# Fitting a helical minibinder to carboxymuconolactone decarboxylase

This site on carboxymuconolactone decarboxylase poses a problem of mixed chemistry. Its largely helical surface places nonpolar side chains beside hydroxyls and charged groups, so a binder must cover the former without stranding the latter away from water. Our 74-residue minibinder approaches it with helices 1 and 3.

Target sequence: MSLDMSTRTARAVALLKESPETLDGFLKLSQIFESTTLDPHSRETVVLTVAERNQCHLCVDMHEAKMAALGPAPDAERLAAVRLFTLRVLASAGAVSDEELAAFEAAGHTRRNALEVVLGIGAYTLSTFANRLTRAA

Starting binder: QSLLDRIIDLFIEIVRKFERRERNDDDDDDVEELNDELRSDIDEFMRLLRESGIKSLRNYFSFHIDFFREELKQ

A model of the two together, with the target as the first chain:
Amino acid sequence: MSLDMSTRTARAVALLKESPETLDGFLKLSQIFESTTLDPHSRETVVLTVAERNQCHLCVDMHEAKMAALGPAPDAERLAAVRLFTLRVLASAGAVSDEELAAFEAAGHTRRNALEVVLGIGAYTLSTFANRLTRAA
Amino acid sequence: QSLLDRIIDLFIEIVRKFERRERNDDDDDDVEELNDELRSDIDEFMRLLRESGIKSLRNYFSFHIDFFREELKQ
């Protein structure tokens, strides 16, 4: 929310320009993720979960601001399920149990949404690792 | 220079000018010169983002744009 966040972002994008392919890949993956059937609050929950797990403080700051701009979530239980599922995918390298997948679905999400969580993990692991590498975190 | 390169370079320059503005806050004439340059740079930055047509890029910078415009309201 301050000049510090803009300064950290400038460092991140300056290094990311060294690999136009990496920047292009992130922009494409982010655009595809933004078009998934996950609702906007669920999409930001995936991103925040990845950013926190990967300790990208810049990404946390930016996406907390995006979450706040969406306003209150209509279903907190549904978002808690997305956060938990995202953490389980990260911790298991995708090998979530049948019980974990069933719990995600019982909270109102689909198997399509489970795959879209994986997409978000991929897109935002790319960006969080890149930002950590540039020391912008 | 590609459009994406131009967008990123201009963002970096805008940030650098805000950093210089922070250091020069005791000199009102220098701050007003920087504010005029910043207004022009931010208008151009927004124009380039629109020209790119890349929604995820515009979304990436959106909160920085809001911060920049708020800083220059005064």
């Amino acid at each position: 929310m301050s000049l510090d966040m803009s300064t950290r972002t400038a460092r991140a994008v300056a290094l990311l320009k060294e690999s136009p392919e990496t920047l292009d890949g992130f922009l494409k993956l982010s655009q595809i993720f933004e078009s998934t059937t996950l609702d906007p609050h669920s999409r930001e929950t995936v991103v925040l979960t990845v950013a926190e797990r990967n300790q990208c403080h810049l990404c946390v700051d930016m996406h907390e601001a995006k979450m706040a701009a969406l306003g209150p979530a209509p279903d907190a239980e549904r978002l808690a399920a997305v956060r938990l599922f995202t953490l389980r995918v990260l911790a298991s390298a995708g090998a979530v149990s049948d019980e974990e997948l069933a719990a995600f679905e019982a909270a109102g999400h689909t198997r399509r949404n489970a795959l879209e969580v994986v997409l978000g993990i991929g897109a935002y692991t790319l960006s969080t690792f890149a930002n950590r590498l540039t020391r912008a975190a | 220079q590609s459009l994406l390169d131009r967008i990123i370079d201009l963002f970096i320059e805008i940030v650098r000018k805000f950093e210089r503005r922070e250091r020069n806050d005791d000199d009102d004439d220098d701050v007003e010169e920087l504010n005029d340059e910043l207004r022009s740079d931010i208008d151009e930055f927004m124009r380039l983002l629109r020209e790119s047509g890349i929604k995820s890029l515009r979304n990436y910078f959106s909160f920085h744009i809001d911060f920049f415009r708020e800083e220059l309201k005064q």

Every structure and outcome here reflects a computational model's judgment of the interface, and none is a laboratory measurement. Each mutant is made from, and compared with, the baseline, meaning the best design so far. Edits always name binder residues.

## Helix 3 and the start of helix 1

The first mutant is Y60H+F63K. On helix 3, Y60 rests against target T9, V13 and M62, while F63 covers target A65, K66 and A69. The pair is expected to reduce affinity, so the starting design remains the baseline. H60 only grazes the tyrosine's partners, and K63 lies against target M1 instead. Putting polar groups on largely nonpolar surfaces probably costs favorable burial, although the two edits cannot be judged separately.

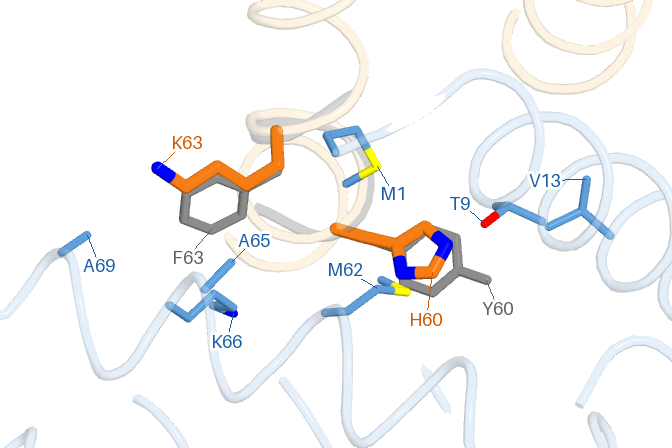
Y60H+F63K near target M1, T9, V13, M62, A65, K66 and A69, with old side chains gray, new ones orange and target residues blue. Here and below, any dashes link polar atoms that lie close in one sampled model; the description keeps to bonds found in a majority of the models.

In L4Y+S56L, the original L4 on helix 1 touches target L23 and L27. S56 on helix 3 sits against target S30 and Q31 and hydrogen-bonds to the backbone of target L27. This mutant is expected to reduce affinity and is set aside. Y4 loses target L23, and L56 stays beside target L27 and Q31 but has no hydroxyl to make the bond. Either loss could be responsible.

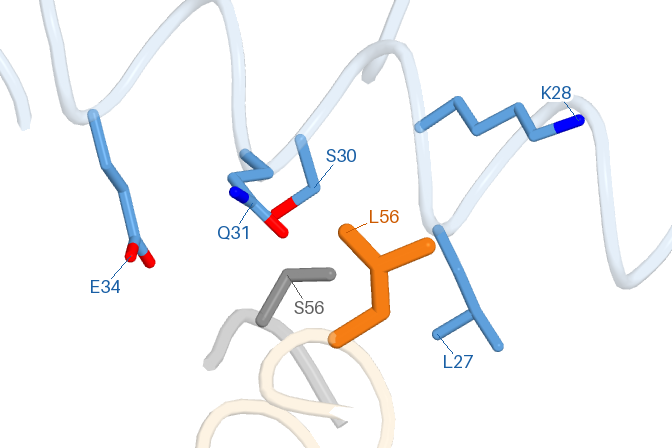
S56L beside target L27, S30 and Q31.

F63L changes only the ring that covers target A65, K66 and A69. The edit is expected to enhance affinity, and it enters the baseline. Leucine gives up A69, keeps A65 and K66, and reaches target M1. Nearby, binder H64 trades target M5 for M1, and binder N59 gains a backbone hydrogen bond to target K66. A smaller side chain that is still hydrophobic may let the helix settle more comfortably.

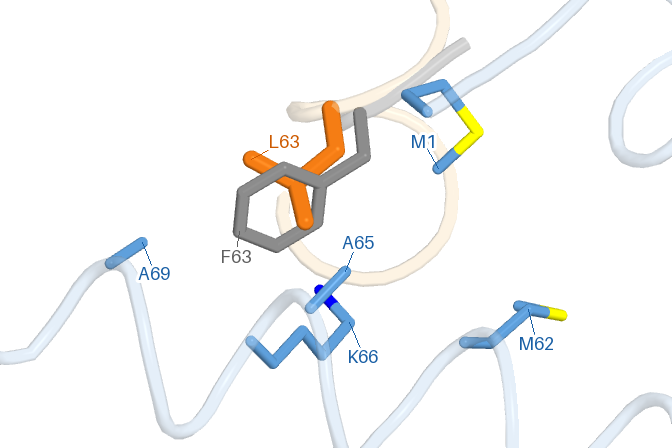
F63L among target M1, A65, K66 and A69.

N59S shortens a helix 3 residue that hydrogen-bonds to target E34 and, through a backbone interaction, to target K66. Affinity is expected to stay about the same, so N59 remains. Serine preserves those bonds and adds another to K66, suggesting that either small polar residue can serve between these charges.

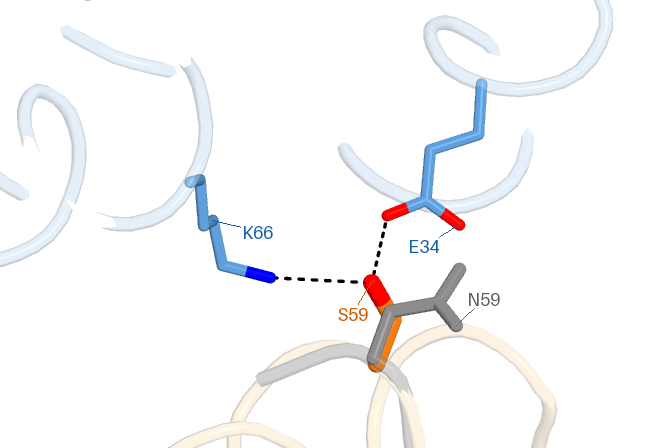
N59S with target E34 and K66.

Y60M replaces the tyrosine lying against target T9, V13 and M62. The change is expected to enhance affinity and joins F63L in the baseline. Methionine exchanges those partners for target F26, while binder H64 picks up target M62. A flexible, nonpolar chain can probably reach a hydrophobic surface that the rigid tyrosine ring misses.

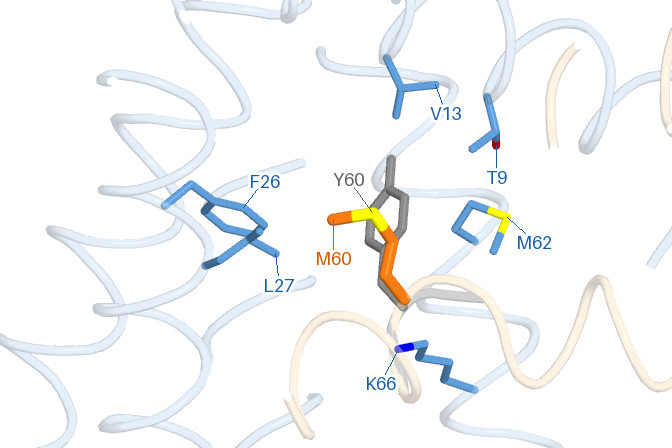
Y60M amid target T9, V13, F26 and M62.

## The edges of the interface

D5G removes a helix 1 side chain that only brushes target K17. No appreciable change in affinity is expected, and D5 stays. Glycine makes no lasting contact, but there is apparently little to lose.

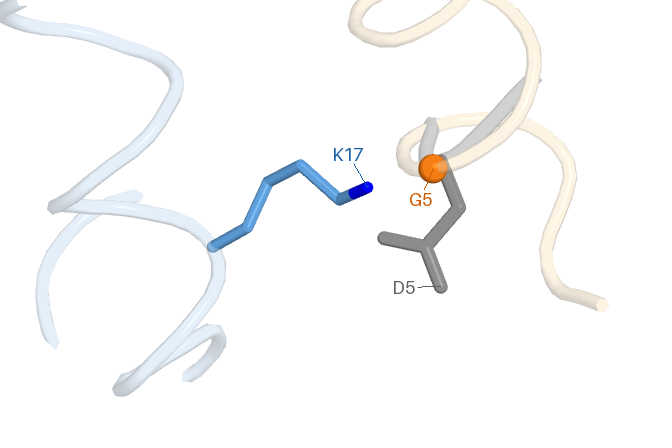
D5G near target K17.

F67Y adds a hydroxyl to the helix 3 ring that lies along target M1, S2 and L3. The mutant is expected to match the baseline in affinity and is not adopted. Tyrosine keeps these neighbors and hydrogen-bonds to the backbone of L3. Such a bond may merely repay the cost of taking its partners out of water.

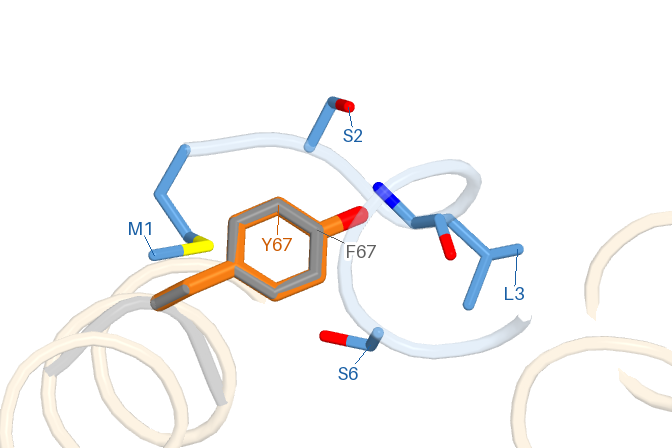
F67Y alongside target M1, S2 and L3.

F18Y makes the same substitution on helix 1, where F18 meets target L3. Expected affinity hardly moves, and F18 is retained. The new ring still meets L3, although binder E22 no longer does. The hydroxyl finds no target partner and seems simply to be tolerated.

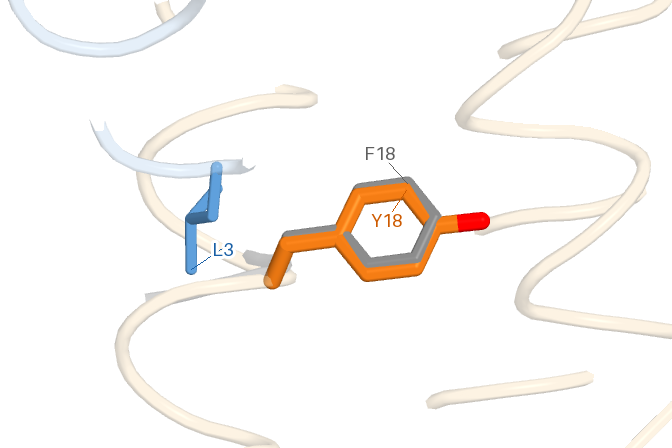
F18Y next to target L3.

L4V+F67Y alters opposite ends of the binder's sequence, where L4 touches target L23 and L27, and F67 touches target M1, S2 and L3. Together the edits are expected to enhance affinity, and both enter the baseline. Y67 again bonds to the backbone of target L3. V4 only skims its leucine neighbors, and binder D5 now forms a salt bridge with target K17.

Because F67Y alone makes little difference, the gain points to L4V or to the combination. Less bulk at position 4 may let helix 1 sit better, which would also fit the result for the mutant containing the larger Y4.

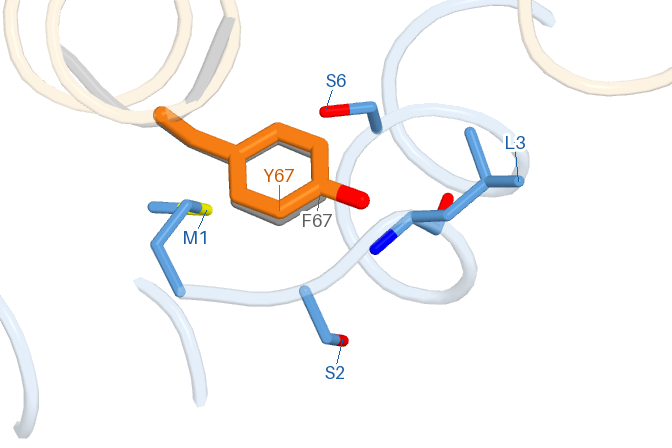
The F67Y edit of L4V+F67Y, with target M1, S2, L3 and S6.

## Helix 1 and the target's N-terminal region

I8T puts a hydroxyl where isoleucine contacts target V13, K17 and L23. It is expected to leave affinity essentially unchanged, so I8 stays. Threonine loses L23 but hydrogen-bonds to K17, while binder V4 closes in on target L23 and L27. These gains and losses plausibly cancel.

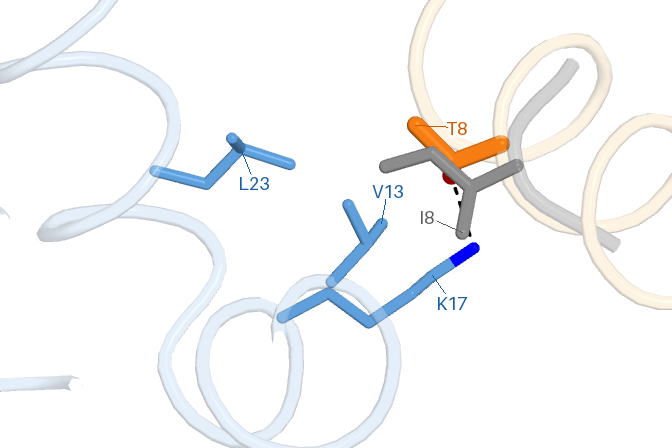
I8T beside target V13, K17 and L23.

D9Q+E19L replaces two acidic residues on helix 1. D9 forms a salt bridge with target K17, and E19 hydrogen-bonds to target T7. This mutant is expected to reduce affinity greatly and is discarded. Q9 has no persistent partner, L19 makes only glancing contact with target K17, and binder N59 loses target E34.

That position 19 now lies near K17 instead of T7 suggests the binder has shifted. The acidic pair may help hold it in register, but the share belonging to each is unknown.

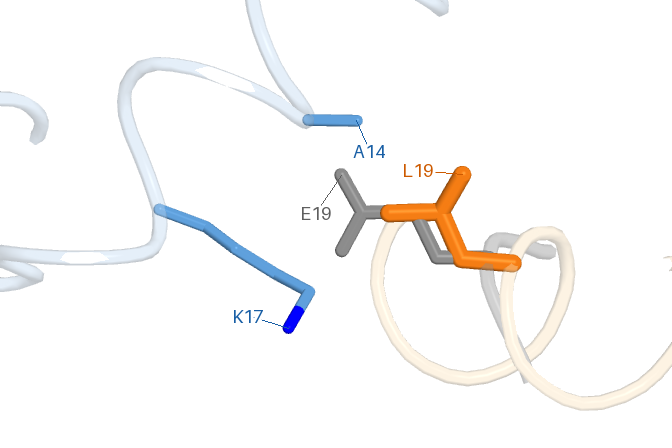
E19L near target A14 and K17, with the old binder superimposed on the new pose.

F68L trims a helix 3 ring that leans on target S6. With similar affinity expected, the baseline keeps F68. Leucine makes just faint contact with target L3 and S6, and binder H64 regains target M5. The ring seems dispensable here.

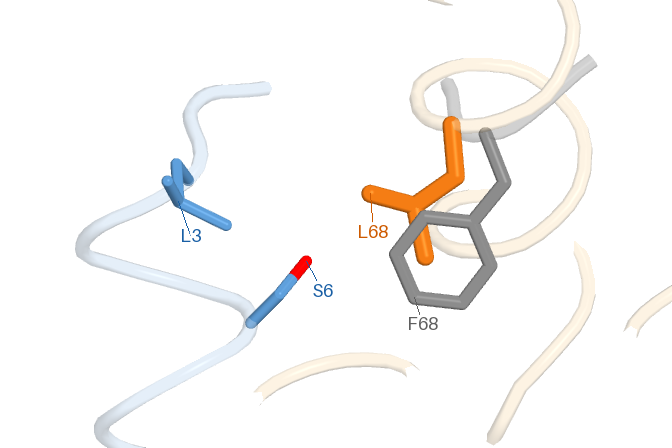
F68L near target L3 and S6.

I12V shortens the helix 1 side chain resting on target A10 and A14. The expected effect on affinity is negligible, and I12 is kept. Valine retains only A10, which suggests that the reach to A14 adds little.

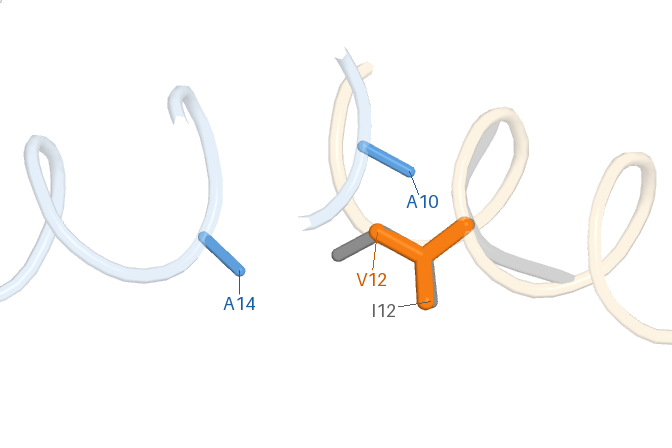
I12V opposite target A10 and A14.

F11S exchanges the neighboring ring, which covers target T9 and A10, for a small polar group. A large reduction in affinity is expected, so F11 remains. Serine scarcely reaches A10, and the losses spread: binder I12 leaves target A14, binder V15 leaves target A10, and binder H64 loses its hydrogen bond to target S6. Small target residues leave room for a broad ring, and F11 probably both fills that room and steadies the contacts of helices 1 and 3.

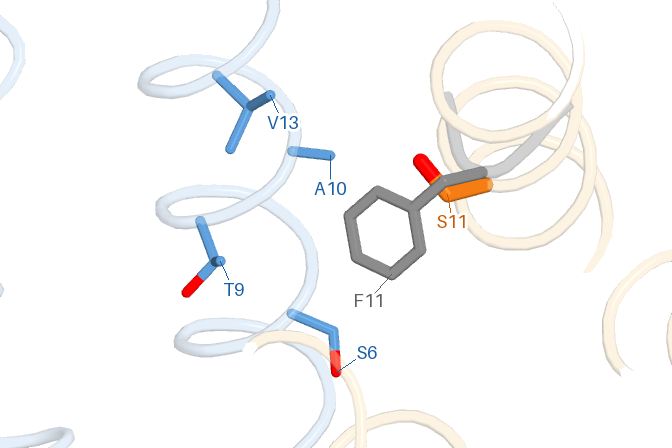
F11S facing target S6, T9, A10 and V13.

## Outer positions

M46E+D66K changes residues on helices 2 and 3, neither in sustained contact with the target. Affinity is expected to be much as before, and the baseline stands. The new charges also find no target partner, which likely explains the indifference.

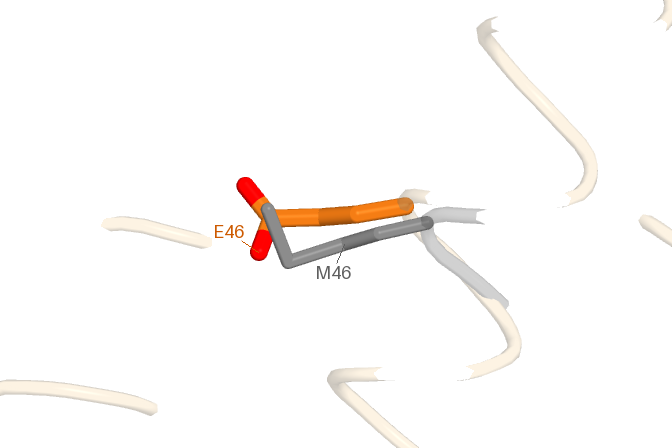
M46E, with no target residue close enough to draw.

D5S revisits the aspartate that now forms a salt bridge with target K17. Once more, little change in affinity is expected, and D5 is retained. Serine hydrogen-bonds to the same lysine. Taken with D5G, this suggests that a charge at position 5 is optional.

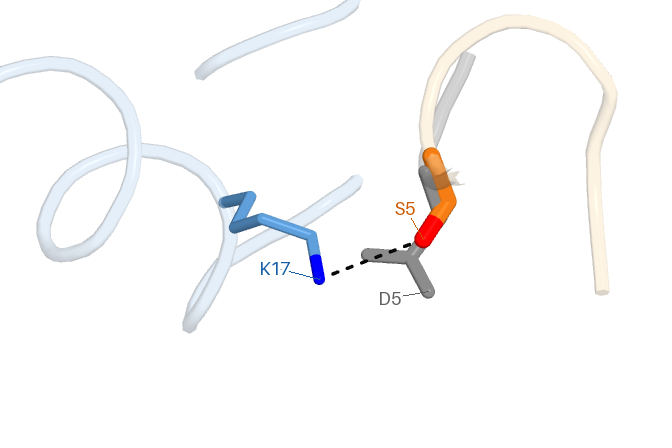
D5S with target K17.

## What the target asks of a binder

The best design is L4V+Y60M+F63L+F67Y. Its interface is modelled with confidence, and it is expected to have much higher affinity than the starting binder.

Final binder: QSLVDRIIDLFIEIVRKFERRERNDDDDDDVEELNDELRSDIDEFMRLLRESGIKSLRNMFSLHIDYFREELKQ

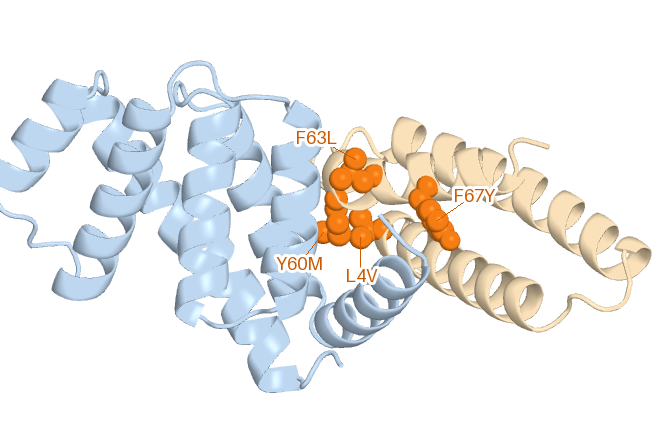
The final complex, with the target pale blue, the binder pale orange and side chains that differ from the start shown as orange spheres.

The predictions favor a large hydrophobic side chain at binder position 11, over target T9 and A10. At positions 60 and 63 they prefer nonaromatic, nonpolar chains: methionine toward target F26, and leucine among target M1, A65 and K66. They also favor valine at position 4, at least alongside Y67.

Around this core, the favored design keeps binder D9 paired with target K17, E19 with target T7, and S56 with the backbone of target L27, though these residues are changed only in double mutants. Binder H64, never edited, bonds to target S6 and T9. Positions 5, 8, 12, 18, 59 and 68 tolerate the substitutions tried, and an extra hydrogen bond alone brings no clear predicted gain.

The predictions argue against a small polar residue at 11, removing the acids at 9 and 19 together, placing histidine and lysine at 60 and 63, and enlarging both 4 and 56.